# Walking a nanobody across an acidic, aromatic surface

Our target is a DUF1273 family protein from bacteria, and our binder is a nanobody, a single antibody domain of 118 residues. Both are numbered sequentially along the chains shown here.

Target: MERETTCCFTGHRPDKLPWRDDEWDPRCQALKERLTAALEEAYDKGMRHFICGMAKGADFYFCEAALALRDRRPGVTVEAALPCEEQAARWNERDRNRYFRLVAQCDYETMVQHHYDKGCMLRRDRYMVDRSAMIIAVYGGVLGGTMYTLSYAMKKGLELKILDVEVQE

Starting binder: QVQLVESGGGLVQPGGSLRLSCVDSRSLLSTNKVNWYRQAPGKERELVAALGFRGMTGYADSVKGRFTISRDNAKNTVYLQMRDLKPEDTAVYYCNLRLVGDPSRSPWGQGTQVTVSS

Every structure and every binding effect in this talk is computed, and only an experiment could confirm any of it.

Let's see how the starting design sits. In the model, its CDR2 loop lies along a target helix. The binder's F53 packs against E85 and M111, R54 forms salt bridges with E85 and E86, and M56 nestles among A88, A89, R96 and F100. The backbones of T57 and Y59 hydrogen-bond to R96 and N97. From CDR1, K33 pairs with E109. In CDR3, the side chains of R98 and R105 hydrogen-bond to the target backbone around V103 to C106. Notice how many target acids line this site: E85, E86, E93, D107 and E109.

This design is our first baseline. Each variant is compared with the current baseline and replaces it only if its predicted affinity is higher.

## 1. R54A + R98P

The first variant changes one arginine in CDR2 and one in CDR3. Predicted affinity is lower, so the baseline stays. R54 had been pairing with the target's E85 and E86, while R98 reached the backbone of V103, A104 and C106. The modelling finds no reliable pose for the variant, so its new contacts are unknown. A likely factor is the loss of two positive charges facing an acidic surface, though the pair can't be separated.

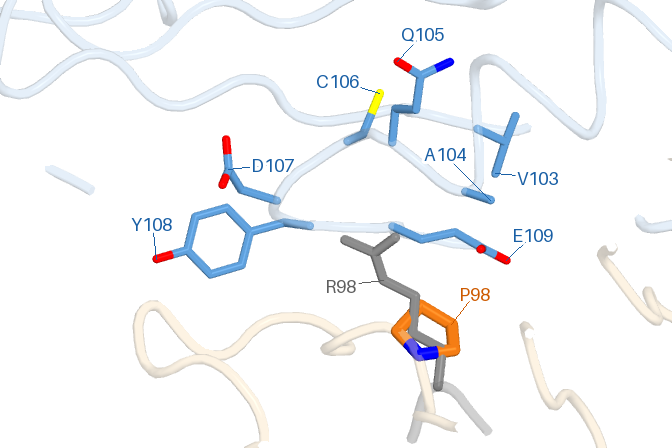
Close-up of R98P near target residues V103 to E109, with the old side chain in gray, the new one in orange and the target in blue. Only one of the repeated predictions is pictured each time, with dashes for its possible hydrogen bonds; the description keeps to bonds found in a majority of the models.

## 2. F53N + P103H + R105W

Here one mutation falls in CDR2 and two in CDR3. The variant has lower predicted affinity, and the baseline is kept. F53 was packing on E85 and M111, R105 was bonded to the backbone of A104, and P103 only grazed Y108. Again no dependable pose emerges. Asparagine is smaller and more polar than phenylalanine, which may cost packing at M111, but three changes at once leave the blame shared.

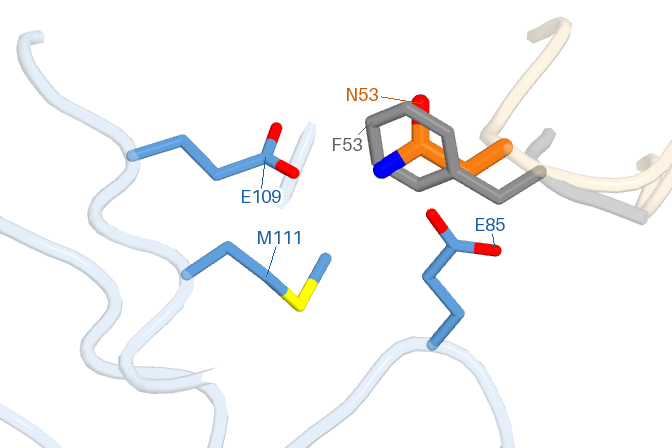
Close-up of F53N, with target residues E85, E109 and M111.

## 3. F53L + G58A

Both mutations sit in CDR2. Once more predicted affinity is lower, and we keep the baseline. Leucine is still greasy but lacks the aromatic ring that F53 lays on E85 and M111. G58 lies close to the target's N97 and F100 with only slight contact, and alanine adds a little bulk there. The variant's pose is uncertain, so either change could be responsible.

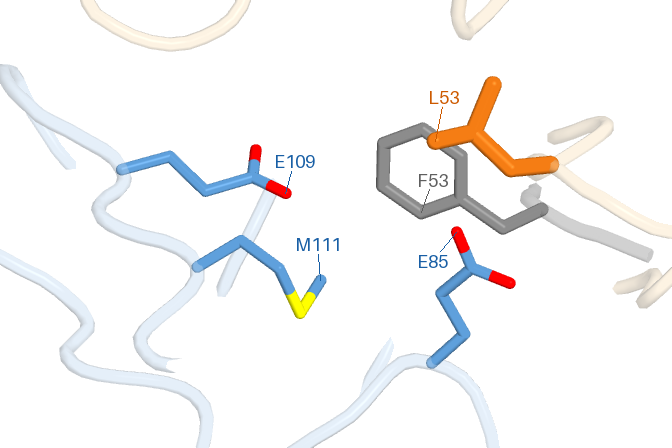
Close-up of F53L laid onto the earlier design's pose, with target residues E85, E109 and M111.

## 4. D102G

This is a single mutation in CDR3. Predicted affinity is higher, and the variant becomes the new baseline. D102 made no steady contact with the target; G102 lightly touches D107, Y108 and E109. Nearby, G101 gains a backbone-to-backbone hydrogen bond with E109, and R98 now packs on A104. Removing a negative charge beside the acidic D107 and E109 probably eases repulsion.

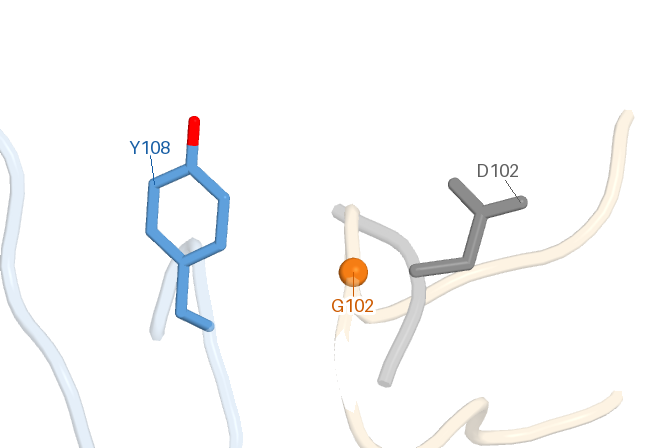
Close-up of D102G, with target residue Y108.

## 5. V100F + N101 in place of G101 (V100F + G101N)

Two neighbours in CDR3 change together. Predicted affinity rises again, and this variant is carried forward. V100 packed on the target's M111; F100 packs on both M111 and E109. N101 keeps the backbone pairing with E109. R105 gains a bond to the backbone of C106, while K33 gives up its salt bridge with E109 and F53 its packing on M111. The larger aromatic surface at 100 plausibly helps, but the two mutations aren't tested apart.

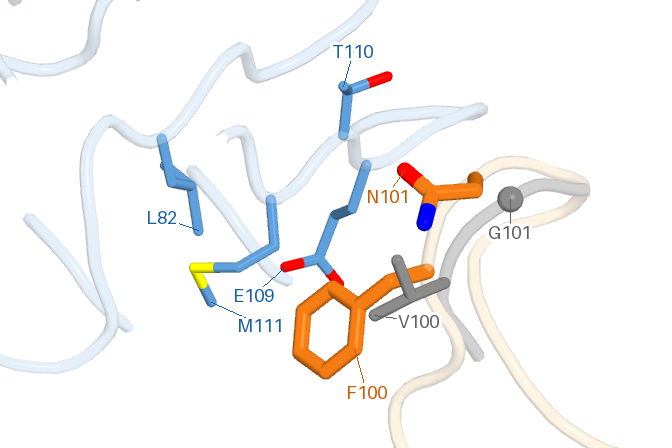
Close-up of V100F and G101N, with target residues L82, E109, T110 and M111.

## 6. R54T

Now a single mutation in CDR2. Predicted affinity is much lower, and the baseline holds. This one is puzzling. In the current baseline R54 has no steady target contact, whereas T54 packs on E85. K33 also regains its salt bridge with E109, and R98 bonds to the backbone of V103. The only listed loss is R105's bond to the backbone of C106. The contacts don't account for so large a drop.

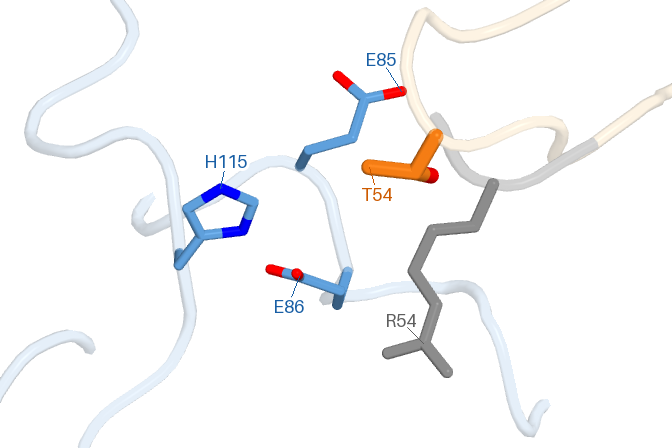
Close-up of R54T, with target residues E85, E86 and H115.

## 7. G58A

We return to position 58 in CDR2, this time alone. The drop in predicted affinity is large, and the baseline is unchanged. G58 barely meets the target's N97 and F100, and with alanine the modelling no longer gives a trustworthy pose. The mutation adds just one methyl group, so the likeliest reading is that this spot has little room to spare.

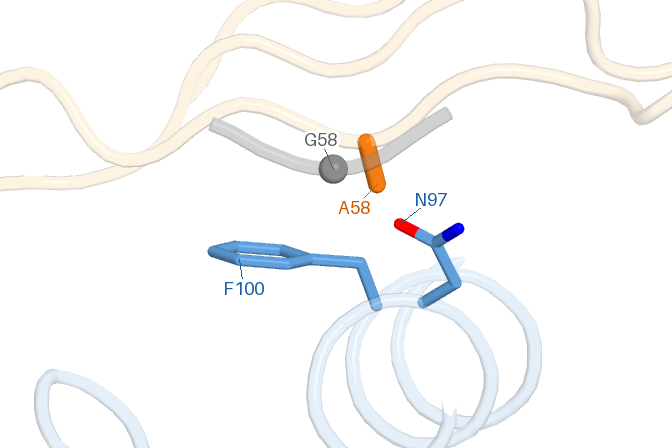
Close-up of G58A, with target residues N97 and F100.

## 8. P103K

Next, a single CDR3 mutation swaps proline for a long, charged lysine. Predicted affinity is lower; the baseline remains. Both residues pack on Y108, so the direct contact survives. R54 even regains a salt bridge with E85 and a hydrogen bond to H115. Against that, R105 loses its bonds to the backbone of A104 and C106, and that loss may outweigh the gains.

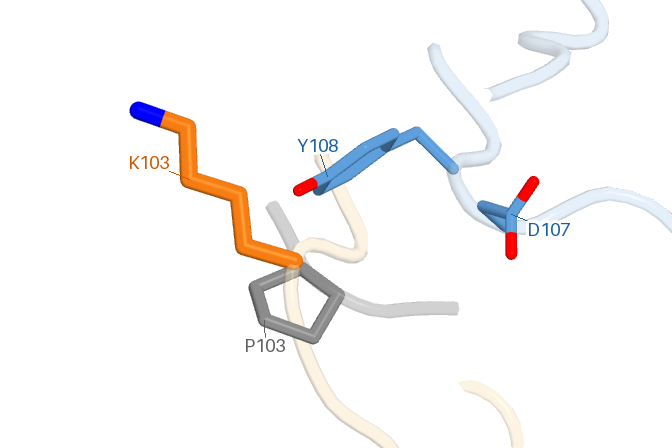
Close-up of P103K, with target residues D107 and Y108.

## 9. F100N

This mutation tests the CDR3 phenylalanine on its own. The variant comes out with lower predicted affinity, and we stay with the baseline. F100 packed on E109 and M111; N100 hardly touches either. K33 recovers its salt bridge with E109, yet that doesn't rescue the result. A small polar side chain probably makes a poor substitute for an aromatic one against M111.

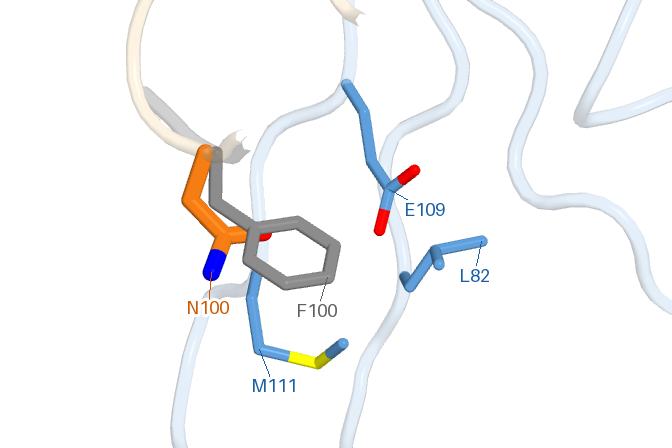
Close-up of F100N, with target residues L82, E109 and M111.

## 10. L29F + K33G + R54T

Two CDR1 mutations join a CDR2 mutation we have already met alone. Predicted affinity is higher, and all three mutations enter the baseline. K33 gives up a salt bridge with E85, and position 29 has no steady target contact before or after. T54, however, now bonds to E85 through both backbone and side chain, and packs on E85 and E86. F53 adds a backbone bond to E85 and packs on M111 and H114. Since R54T alone did badly, its value seems to depend on its partners, though we can't say which.

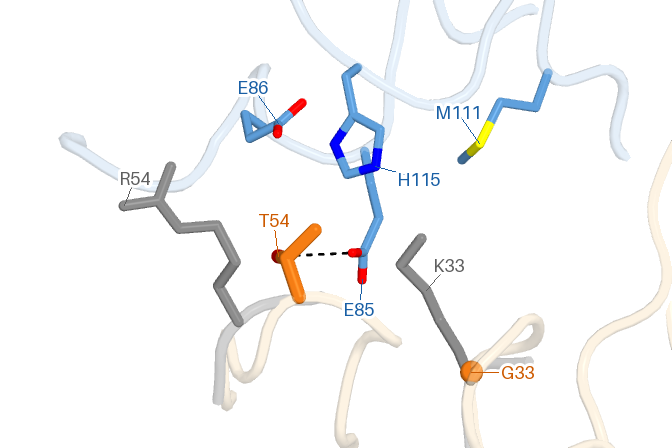
Close-up of R54T and K33G, with target residues E85, E86, M111 and H115.

## 11. F53P + M56W + L99G

Two CDR2 mutations come with one in CDR3. Predicted affinity falls a long way, and the baseline stands. F53 was anchored on E85, M111 and H114, and M56 on E85, A88, A89, R96 and the target's F100; L99 only brushed E109. No clear pose survives. Proline lacks the aromatic ring of F53, a plausible cost, but the triple change hides each share.

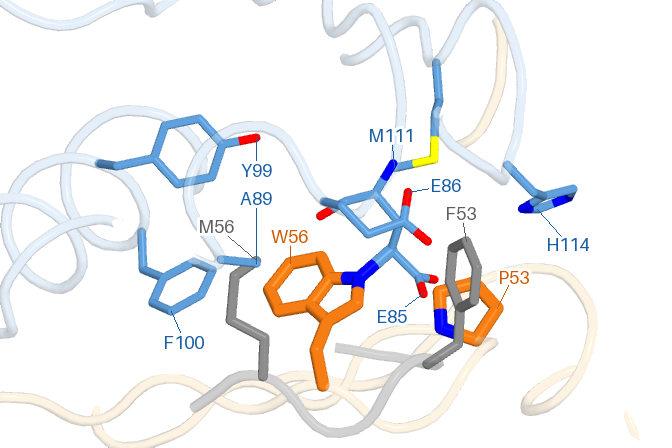
Close-up of M56W and F53P, with target residues E85, E86, A89, Y99, F100, M111 and H114.

## 12. T54R + R98K + L99R

This variant puts arginine back at 54 and alters two CDR3 neighbours. Predicted affinity is far lower, so the baseline stays put. K98 preserves the salt bridge with E109, and R99 touches E109 as faintly as L99 did. R54 loses every steady contact that T54 made, and F53 lets go of E85, M111 and H114, moving to H115. Positive charge near E85 and E86 evidently doesn't guarantee a contact, though the mutations can't be judged singly.

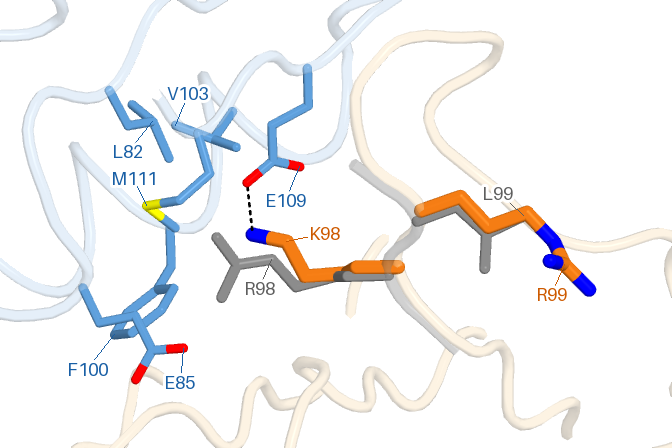
Close-up of R98K and L99R, with target residues L82, E85, F100, V103, E109 and M111.

## 13. F53N

Asparagine returns to position 53 in CDR2, now by itself. Predicted affinity is lower, and the baseline survives. F53 packed on E85, M111 and H114 and bonded to E85 through its backbone; N53 only skims E85. Its neighbour T54 also loses its hydrogen bonds to E85. The missing aromatic surface is the likely cause.

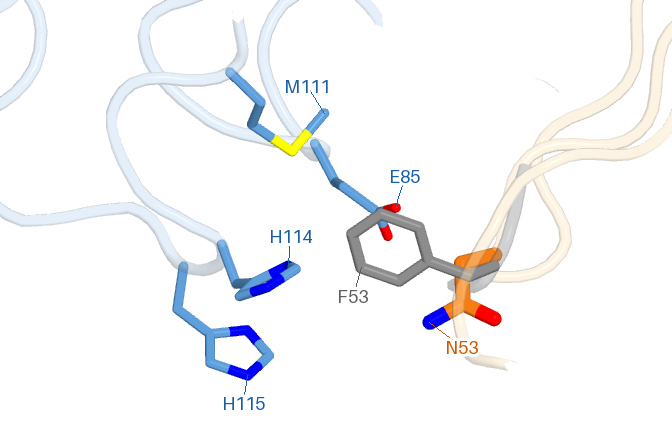
Close-up of F53N, with target residues E85, M111, H114 and H115.

## 14. T57D + R98I + N101E

One CDR2 mutation and two in CDR3 make up this variant. Predicted affinity is much lower; nothing is carried forward. T57 bonded to R96 through its backbone, R98 held a salt bridge with E109, and N101 bonded to the backbone of E109 and M111. The new pose is unreliable. Losing a positive charge and adding a negative one near E109 probably hurts, but the three effects are tangled.

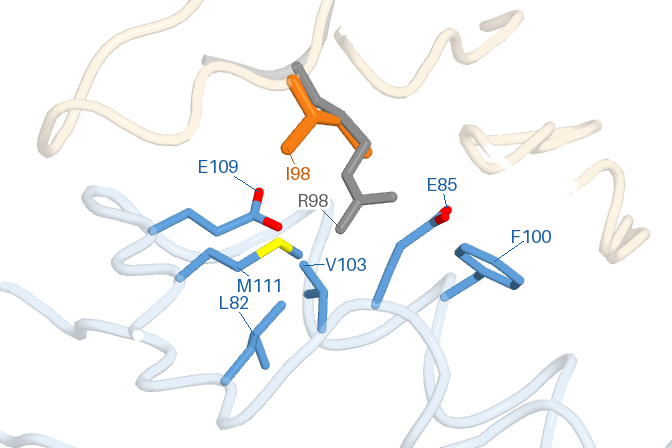
Close-up of R98I laid onto the earlier design's pose, with target residues L82, E85, F100, V103, E109 and M111.

## 15. A50I + F53Y + F100L

Three contact positions change, two in CDR2 and one in CDR3. The variant's predicted affinity is far below the baseline, which remains. A50 packed on the target's F100, the binder's F53 on E85, M111 and H114, and the binder's F100 on E109 and M111. None of these contacts can be traced afterwards, for want of a firm pose. Isoleucine's extra bulk at 50 may crowd the target's F100, but no mutation is isolated.

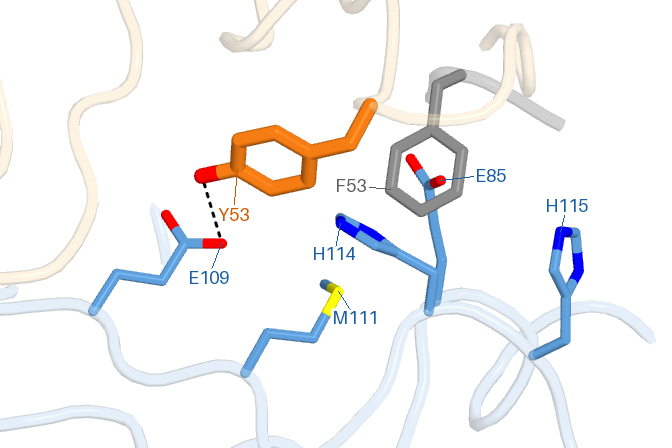
Close-up of F53Y, with target residues E85, E109, M111, H114 and H115.

## 16. T57V + G58R + R105T

Two adjacent CDR2 positions change along with one in CDR3. Predicted affinity drops sharply, and we hold the baseline. T57 bonded to R96 through its backbone, G58 lay lightly against N97 and the target's F100, and R105 gripped the backbone of A104 and C106. The modelled pose is not dependable. Arginine is far bulkier than glycine, so crowding at 58 is a fair suspicion, while the shorter T105 may matter too.

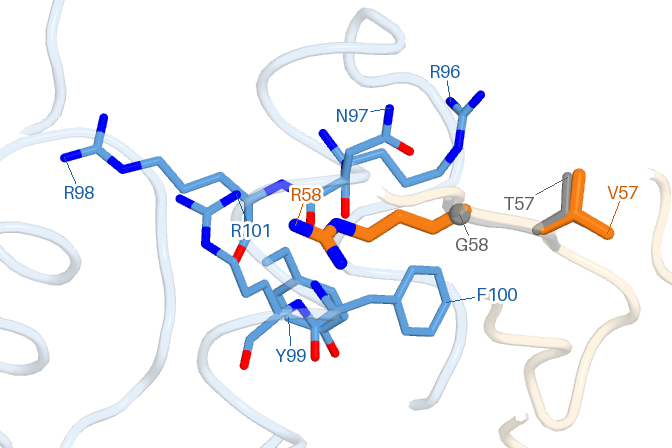
Close-up of G58R and T57V laid onto the earlier design's pose, with target residues R96 to R101.

## 17. F100V + G102D

Both CDR3 positions go back to their starting residues. Predicted affinity is lower, and the baseline persists. F100 loses its packing on E109 and M111, and V100 finds no steady contact. D102 lacks the backbone pairing that G102 had with E109, and S104 loses its contacts with C106, D107 and Y108. An acid again faces the acidic D107 and E109, which probably contributes.

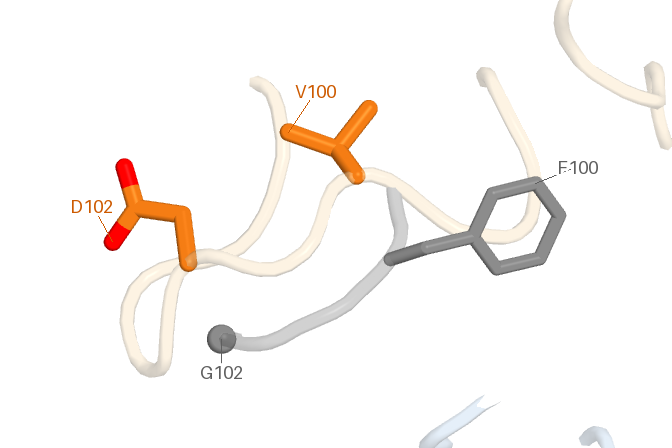
Close-up of F100V and G102D, with the old binder laid onto the new pose and no target residue near enough to be drawn.

## 18. T54H + G58H

Two histidines enter CDR2. Predicted affinity is much lower, and the baseline is retained. H54 keeps the backbone bond to E85 and gains hydrogen bonds to H114 and H115, and H58 packs on N97 and the target's F100. But F53 leaves M111, M56 leaves A88 and R96, and the binder's D61 now lies close to E93. That like-charge approach may offset the new contacts.

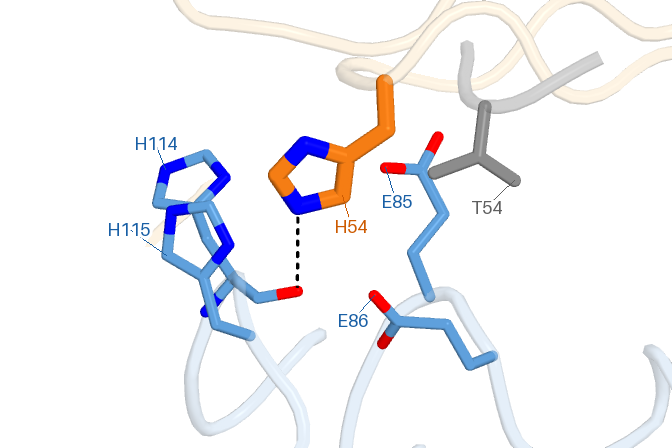
Close-up of T54H, with target residues E85, E86, H114 and H115.

## The best design

The overall best is the baseline set by variant 10. It carries L29F + K33G + R54T + V100F + G101N + D102G, and its predicted affinity is far higher than the starting design's.

Final binder: QVQLVESGGGLVQPGGSLRLSCVDSRSLFSTNGVNWYRQAPGKERELVAALGFTGMTGYADSVKGRFTISRDNAKNTVYLQMRDLKPEDTAVYYCNLRLFNGPSRSPWGQGTQVTVSS

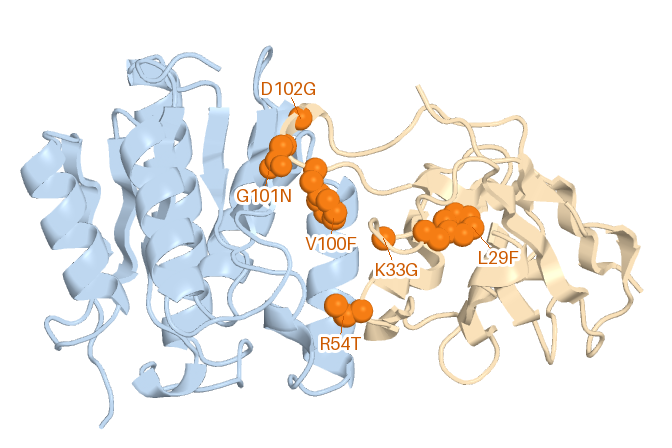
The whole final complex, with the target in pale blue, the binder in pale orange and the side chains that differ from the start as orange spheres.

## What this target wants from a binder

The predictions favor an aromatic residue at 53, over E85, M111 and H114. Asparagine alone lowers predicted affinity; leucine, proline and tyrosine were tried only in company. They also favor phenylalanine at 100, against M111 and E109. Asparagine alone does worse there, and leucine and valine do worse in combinations.

At 54, threonine suits E85 and E86 only in the right setting: it fails alone but succeeds alongside L29F and K33G. Position 58 is best left as glycine, since even alanine alone is costly, and larger residues appear only in losing combinations.

Facing D107 and E109, avoid an acid at 102; glycine is the better-supported choice. A positive charge at 98 makes sense opposite E109, though no single mutation proves it. Keep proline at 103, where lysine alone does worse, and provisionally keep R105, which holds the target's backbone. A50, M56 and T57 also make contacts worth keeping, but they were changed only in groups.

The broader lesson is to match greasy aromatics to M111, keep acids away from the target's acids, and leave tight spots small. And remember R54T: a mutation's predicted value can depend on the residues around it.